The target is a SWIM-type domain-containing protein from Pentapetalae, possibly a single domain of it: MESLPSSSSNHHNHHHHRYRRLTPTQPLADRIFRALSHHLLLLHRRDTTFYVLGATCNVYTVTISTTPSCSCPDRTTPCKHILFVLIRVLGVSIDDTCLYRRRLRPRHLQRLLNLPISTEVLATSEVREMFHQLFSQQPKRSSPVIIKVSL

The starting design is a 72-residue minibinder: MYKEYLEFFKKLAEELDKIKSNDPEEVKDELYKALPEYSPMQLRIFFYYIRKPEDIEKFKKKLKKEIKKMEQ

Folding the sequences together gives this model.
């Protein structure tokens, strides 16, 4: 009489495999950790565009569309700046599977962009004012992607 | 939620300090038991830092360093 004790656990279905396949890779997990723990600050939001101050005082432009993008030199997507905006500014949970995908679903995007942003990650009013002065001094606002802000 | 992540990192560091094992699988099992308020997916994001016995002390130090930075 063959007892198959291990085979009795074959009740795994498509839903369980879906969750396991959607867990982050190590490089994505590293970027999530950095987005949560690094000193990134929000300078300004204009529609779907977010201006993020990095720890080195560089300004990165993050656009939250169905294909999120960032002006940083990191060619991986999502980069830590995109993840910072999604998680800490827009309130996406770190276990939300949208963080693992290349594209955001249009309905989810609309809901995220209509929620109030978190103010805990705003730069100080002094730093935000400095950013606005530097941003307004550019001859054509469509020109540079990265604006250095002196603190 | 931003304060939630600082609280999460503090709880994770606190529970890691209580665990005496250097076996990564035992450490992960103890973390699941000690932190039932966090989803398994949230915890698994950080299990990539707990792959080898020598990683456990490295991760403890990394986590404490990042907590101090976040509190500044």
């Amino acid at each position: 009489m063959e007892s198959l004790p291990s085979s009795s656990s074959n009740h795994h279905n498509h839903h369980h495999h879906r969750y396991r396949r959607l867990t982050p890779t190590q490089p994505l997990a590293d970027r999530i950790f950095r987005a949560l723990s690094h000193h990134l600050l929000l300078l300004h939001r204009r529609d779907t565009t977010f201006y993020v101050l990095g720890a080195t005082c560089n300004v990165y432009t993050v656009t939250i569309s169905t294909t999120p993008s960032c002006s940083c030199p990191d060619r991986t997507t999502p980069c830590k700046h995109i993840l910072f905006v999604l998680i800490r500014v827009l309130g996406v949970s770190i276990d939300d599977t949208c963080l693992y995908r290349r594209r955001l679903r249009p309905r989810h995007l609309q809901r995220l962009l209509n929620l109030p942003i978190s103010t805990e990650v705003l730069a100080t009013s002094e730093v935000r004012e400095m950013f606005h002065q530097l941003f307004s001094q550019q001859p054509k606002r469509s020109s540079p992607v990265i604006i250095k802000v002196s603190l | 939620m931003y304060k939630e992540y600082l609280e999460f990192f503090k709880k994770l560091a606190e529970e890691l300090d209580k665990i005496k094992s250097n076996d990564p699988e035992e450490v992960k099992d103890e973390l699941y038991k000690a932190l039932p308020e966090y989803s398994p997916m949230q915890l698994r994001i950080f299990f990539y830092y707990i792959r080898k016995p020598e990683d456990i002390e490295k991760f403890k130090k990394k986590l404490k360093k990042e907590i101090k930075k976040m509190e500044q």

The site centres on the target's helical Ala29, Ile32, Phe33, Leu36 and Ile87, together with Ile94 in a loop. Around this nonpolar patch lie the target's polar Gln26, Asp30, Ser37, Arg88, Asp95 and Glu120. The binder meets it mainly with helices 1, 3 and 4.

All structures and outcomes here are computed, and none has been confirmed by experiment. Each variant makes one or two swaps in the incumbent, the best binder so far, and is judged against it.

Tyr48Pro: predicted binding improves greatly over the starting design. In helix 3, the tyrosine lies along the target's Pro24, Thr25, Gln26 and Ala29 and hydrogen-bonds to the Pro24 backbone. Proline gives up that bond and the Thr25 contact but adds Thr23. The binder's Met41 now reaches the target's Leu22, and its Tyr49 touches Ala29 and bonds to that residue's backbone. A compact ring may let the helix settle closer. This variant becomes the incumbent.

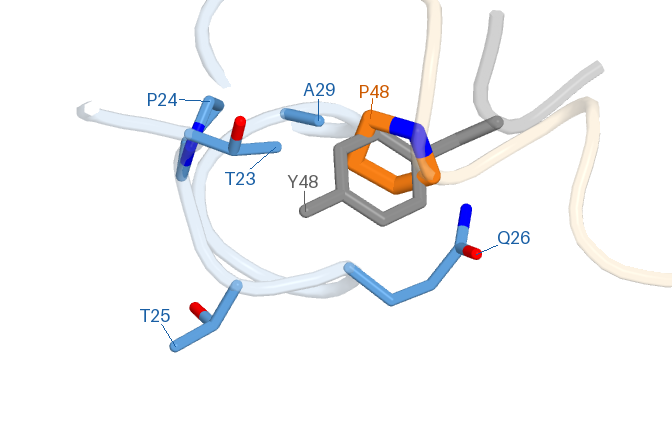
Tyr48Pro beside the target's Thr23, Pro24, Thr25, Gln26 and Ala29, with the old side chain gray, the new one orange and target residues blue. Throughout, dashed lines are the polar contacts of just the one model drawn; the text goes by what most predictions agree on, which may be fewer bonds.

With the incumbent as the baseline, Phe8His plus Arg44His sharply lowers predicted affinity. In helix 1, Phe8 rests on the target's Ile94, whereas the more polar histidine finds no lasting partner. In helix 3, His44 trades arginine's glancing contacts for firmer ones with the target's Tyr19 and Leu22. The binder's Tyr2 also leaves Glu120 of the target. Lost nonpolar cover is a plausible cost, but the two swaps cannot be separated.

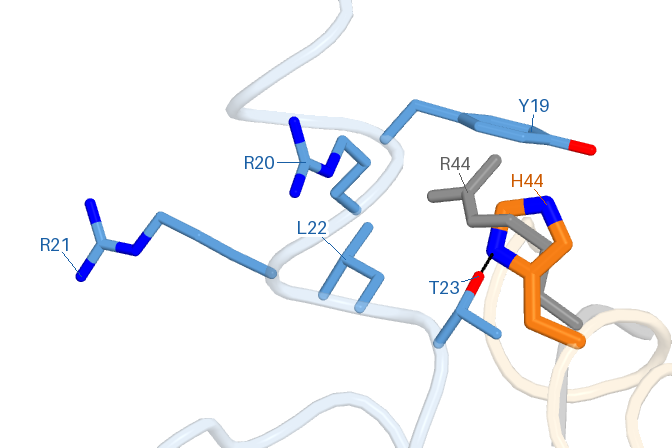
Arg44His with the target's Tyr19, Arg20, Arg21, Leu22 and Thr23.

Tyr5Met on this target: a probable large impairment. Tyr5, in helix 1, lies against the target's Leu36 and Ile87. With methionine the binder cannot be placed reliably, which suggests that a flexible chain is a poor substitute for the broad, rigid ring.

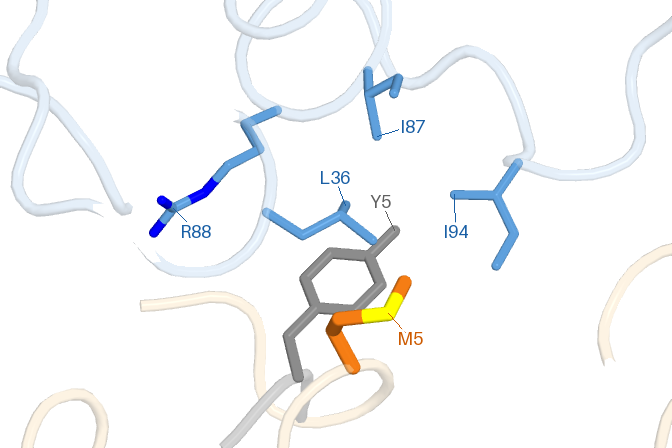
Tyr5Met with the target's Leu36, Ile87, Arg88 and Ile94.

Met1Tyr with Leu63Phe: modelled binding deteriorates. At the binder's N terminus, tyrosine keeps the backbone hydrogen bond to the target's Glu120 and leans on that residue instead of Arg88. In helix 4, Phe63 meets the target's Phe33 as leucine does, but neighbouring Lys62 loses it, and the binder's Pro48 contact and Tyr49 bond with the target's Ala29 disappear. Either bulky ring could be disturbing the fit.

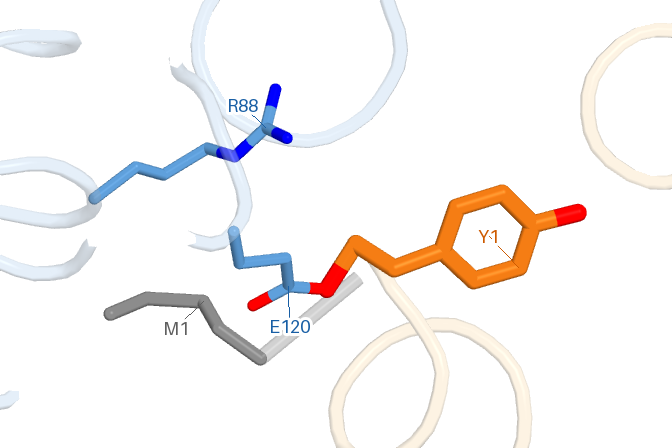
Met1Tyr with the target's Arg88 and Glu120, the old binder laid onto the new pose.

Against the incumbent, Met70Phe lowers expected affinity. Both side chains touch the target's Ser37 from the end of helix 4, so the contacts do not explain the loss.

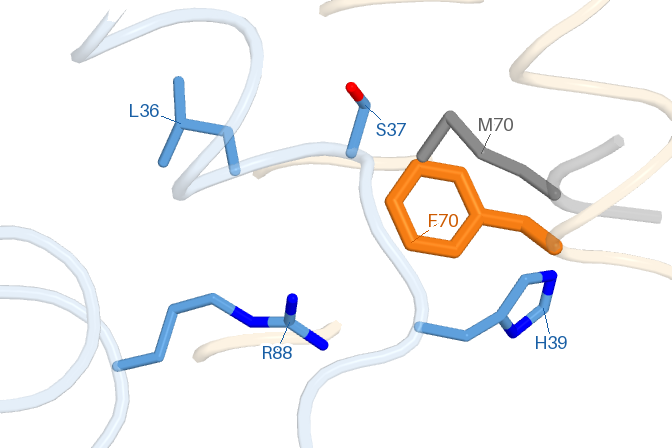
Met70Phe with the target's Leu36, Ser37, His39 and Arg88.

Arg44Tyr with Glu66Pro: probably a severe impairment. Tyr44 reaches the target's His15, Tyr19 and Leu22, and the binder's Phe47 also gains Tyr19. Pro66 keeps the target's Phe33 and adds Ser37, so the added contacts do not account for the result. Proline within helix 4 removes a backbone hydrogen bond and may distort it, although the tyrosine could also be responsible.

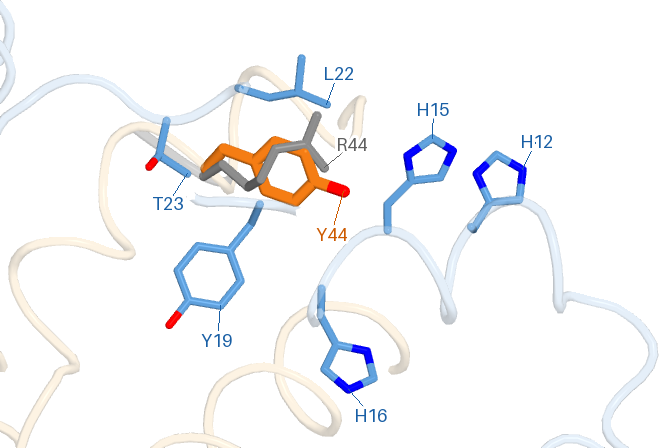
Arg44Tyr with the target's His12, His15, His16, Tyr19, Leu22 and Thr23, the old binder laid onto the new pose.

Tyr49Gln with Glu66Gln: computed binding deteriorates steeply. Tyr49, in helix 3, covers the target's Gln26, Ala29 and Asp30, hydrogen-bonding to the Asp30 side chain and the nearby backbone, while Glu66 touches the target's Phe33. With two glutamines, no dependable binding position emerges. Losing a residue that combines a flat surface with a polar tip is the likelier cause, though neither swap is tested alone.

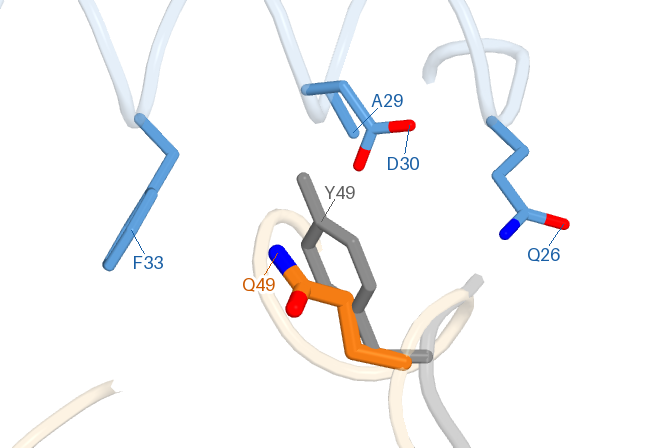
Tyr49Gln with the target's Gln26, Ala29, Asp30 and Phe33.

Relative to the incumbent, Phe46Leu greatly lowers predicted affinity. From helix 3, Phe46 meets the target's Phe33 ring, and leucine makes no consistent contact. The binder's Tyr2 and Pro48 lose the target's Glu120 and Pro24 respectively, while its Tyr32 picks up His15. Pairing two aromatic rings appears to help seat the binder.

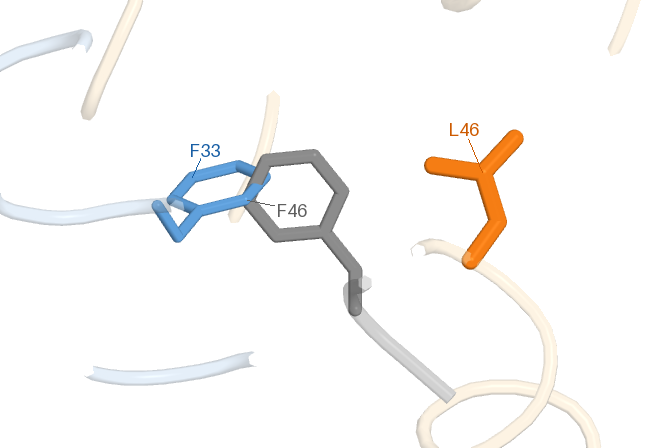
Phe46Leu with the target's Phe33.

Gln42His: a probable impairment. Gln42, in helix 3, lies against the target's Ile94 and Asp95. Histidine keeps Ile94 and forms hydrogen bonds with Asp95, while the binder's Tyr49 loses its bond to the target's Ala29. New hydrogen bonds need not pay, since polar groups must shed water to make them, and glutamine's shape may simply fit better.

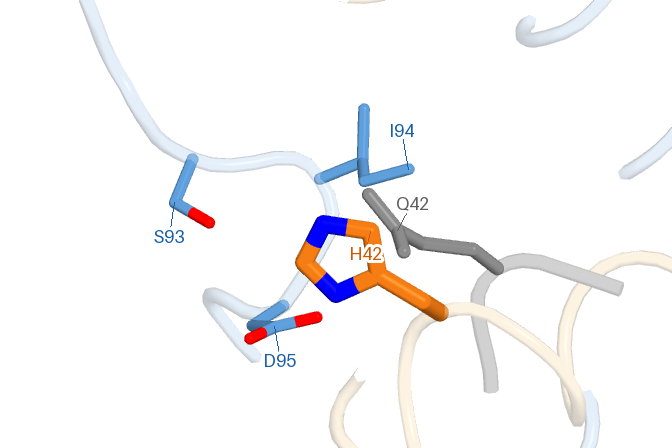
Gln42His with the target's Ser93, Ile94 and Asp95.

Phe8Tyr: predicted binding falls below the incumbent's. Either ring touches the target's Ile94, so the contacts show no cause. The added hydroxyl may be unwelcome beside a nonpolar partner, which would also fit the earlier histidine variant.

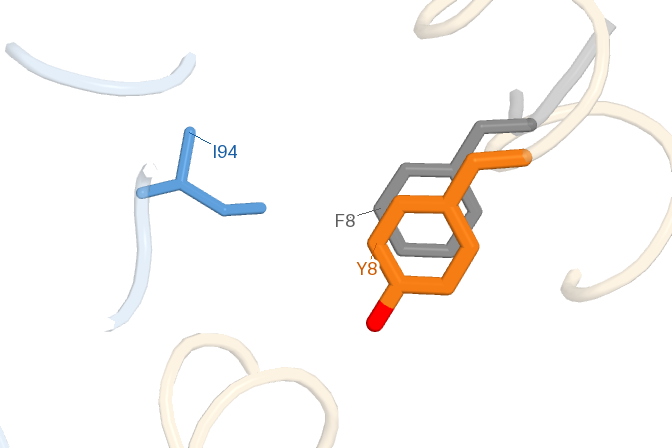
Phe8Tyr with the target's Ile94.

With the incumbent as the baseline, Pro48Val lowers modelled affinity. Of proline's target partners, Thr23, Pro24, Gln26 and Ala29, valine retains only Gln26. Small size alone is apparently insufficient, and proline's ring shape or backbone constraint may be what suits this spot.

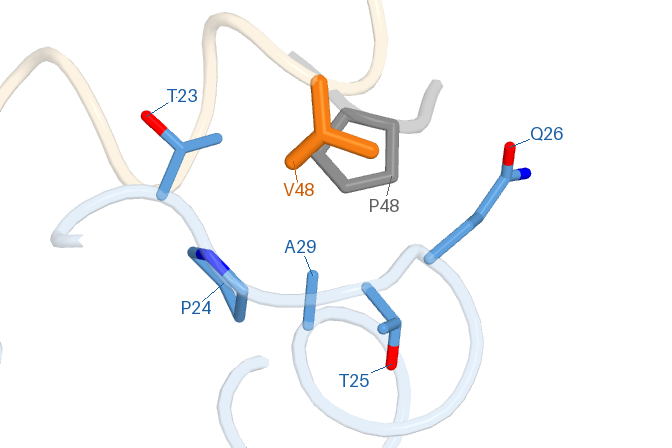
Pro48Val with the target's Thr23, Pro24, Thr25, Gln26 and Ala29.

Gln42Tyr with Phe46Ile: a probable large impairment. Tyr42 holds the target's Ile94 but loses Asp95, and Ile46 still touches Phe33 of the target. The binder's Met41 gains the target's Pro24, but Pro48 slips from Thr23 and Pro24, and Tyr49 loses its Ala29 bond. Helix 3 seems to shift, and either swap could be the cause.

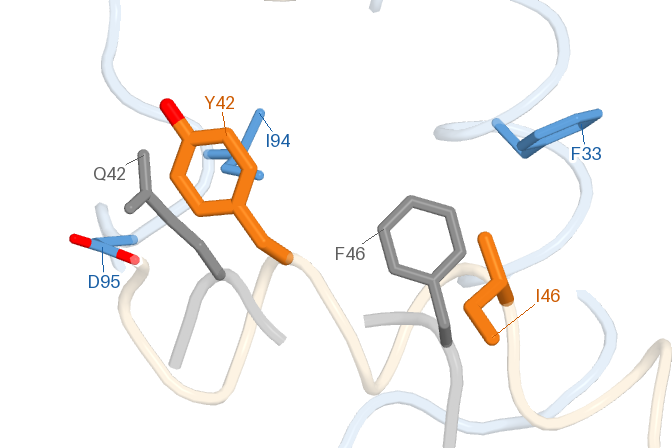
Gln42Tyr and Phe46Ile with the target's Phe33, Ile94 and Asp95.

Phe9Val: expected binding deteriorates drastically. Phe9 extends from helix 1 to the target's Phe33 and Leu36, and with valine the placement of the binder becomes uncertain. The short side chain presumably leaves a gap in the nonpolar centre.

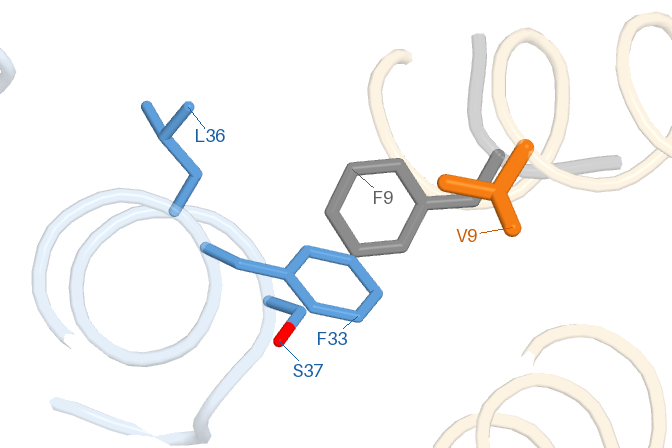
Phe9Val with the target's Phe33, Leu36 and Ser37.

Compared with the incumbent, Gln42Asn sharply lowers computed affinity. Asparagine has the same amide on a chain one carbon shorter, and it keeps the target's Ile94 but loses Asp95. The binder's Arg44, Phe47 and Pro48 gain the target's Leu22, Tyr19 and Thr25 respectively, without compensating. Taken with histidine and tyrosine, this suggests that glutamine's reach and flexibility both matter.

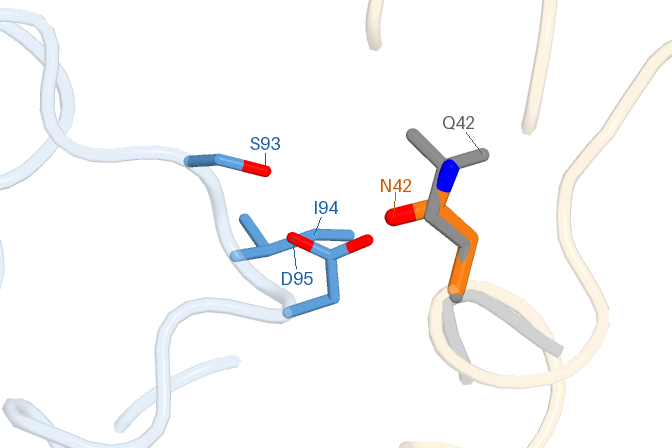
Gln42Asn with the target's Ser93, Ile94 and Asp95, the old binder laid onto the new pose.

Ile45Val: a probable improvement. In helix 3, both side chains touch the target's Ile32 and Ile94, and the binder's Tyr49 actually loses its bond to the target's Ala29 backbone. The contacts leave the gain unexplained, though one carbon fewer may ease a tight fit. Val45 joins Pro48 in the new incumbent.

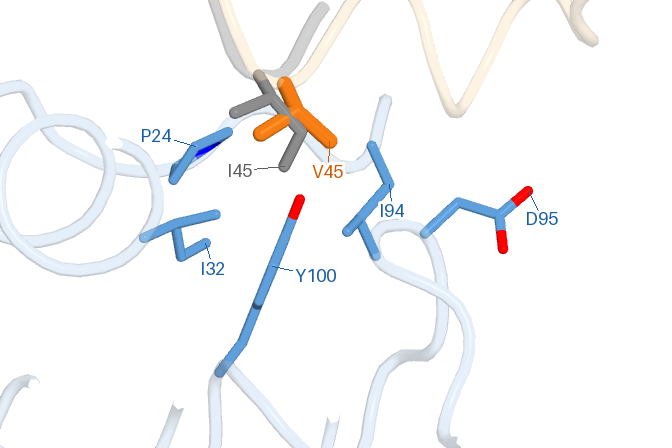
Ile45Val with the target's Pro24, Ile32, Ile94, Asp95 and Tyr100.

Tyr2Asp with Glu66Ala: predicted binding improves over the incumbent. At the start of helix 1, tyrosine merely rests against the target's Arg88. Aspartate forms a salt bridge with it and a backbone hydrogen bond to the target's Glu120, despite the nearby like charge. Ala66 keeps the target's Phe33 but forfeits a hydrogen bond to Ser37. The binder's Met1, Phe8 and Phe46 gain the target's Gly91, Ile94 and Ile32 respectively. Charge pairing and the removal of a carboxylate beside Phe33 could each help, and both swaps are carried forward.

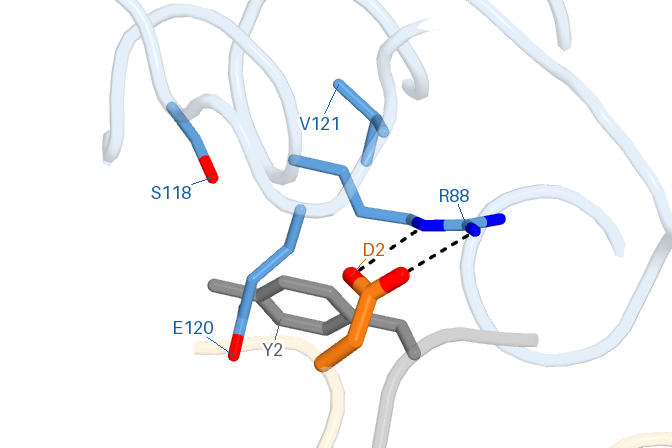
Tyr2Asp with the target's Arg88, Ser118, Glu120 and Val121.

The best design overall carries Tyr2Asp, Ile45Val, Tyr48Pro and Glu66Ala, and is predicted to bind far better than the start, with a confidently modelled interface: MDKEYLEFFKKLAEELDKIKSNDPEEVKDELYKALPEYSPMQLRVFFPYIRKPEDIEKFKKKLKKAIKKMEQ

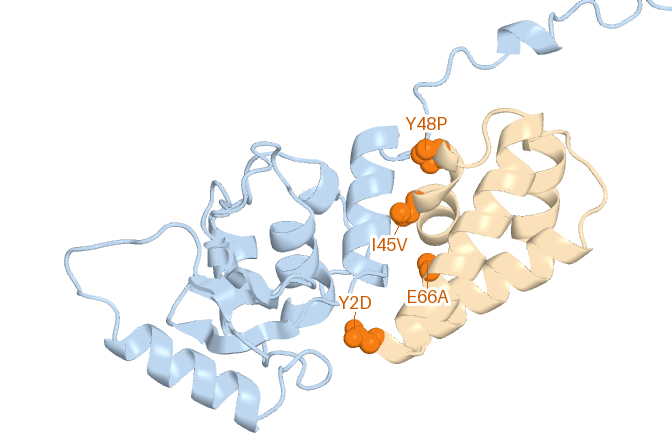
The whole final complex, with the target pale blue, the binder pale orange and side chains that differ from the start shown as orange spheres.

For this target, the predictions favor a binder with aromatic rings over the nonpolar centre: Tyr5 on the target's Leu36 and Ile87, Phe8 on Ile94, and Phe9 and Phe46 on Phe33. Along helix 3 they favor glutamine at 42 beside the target's Asp95, a small valine at 45 between Ile32 and Ile94, and proline at 48 against Pro24, Gln26 and Ala29. Methionine is preferred to phenylalanine at 70. Paired swaps give more tentative support to Tyr49 bonding with the target's Asp30, Asp2 facing Arg88, and alanine at 66 beside Phe33.

The predictions argue against replacing the central rings with aliphatic side chains, adding polarity at binder position 8, and shortening or stiffening the side chain at 42. They also give no reason to pursue the target's His15 and Tyr19, since every variant that gains contact there fares much worse.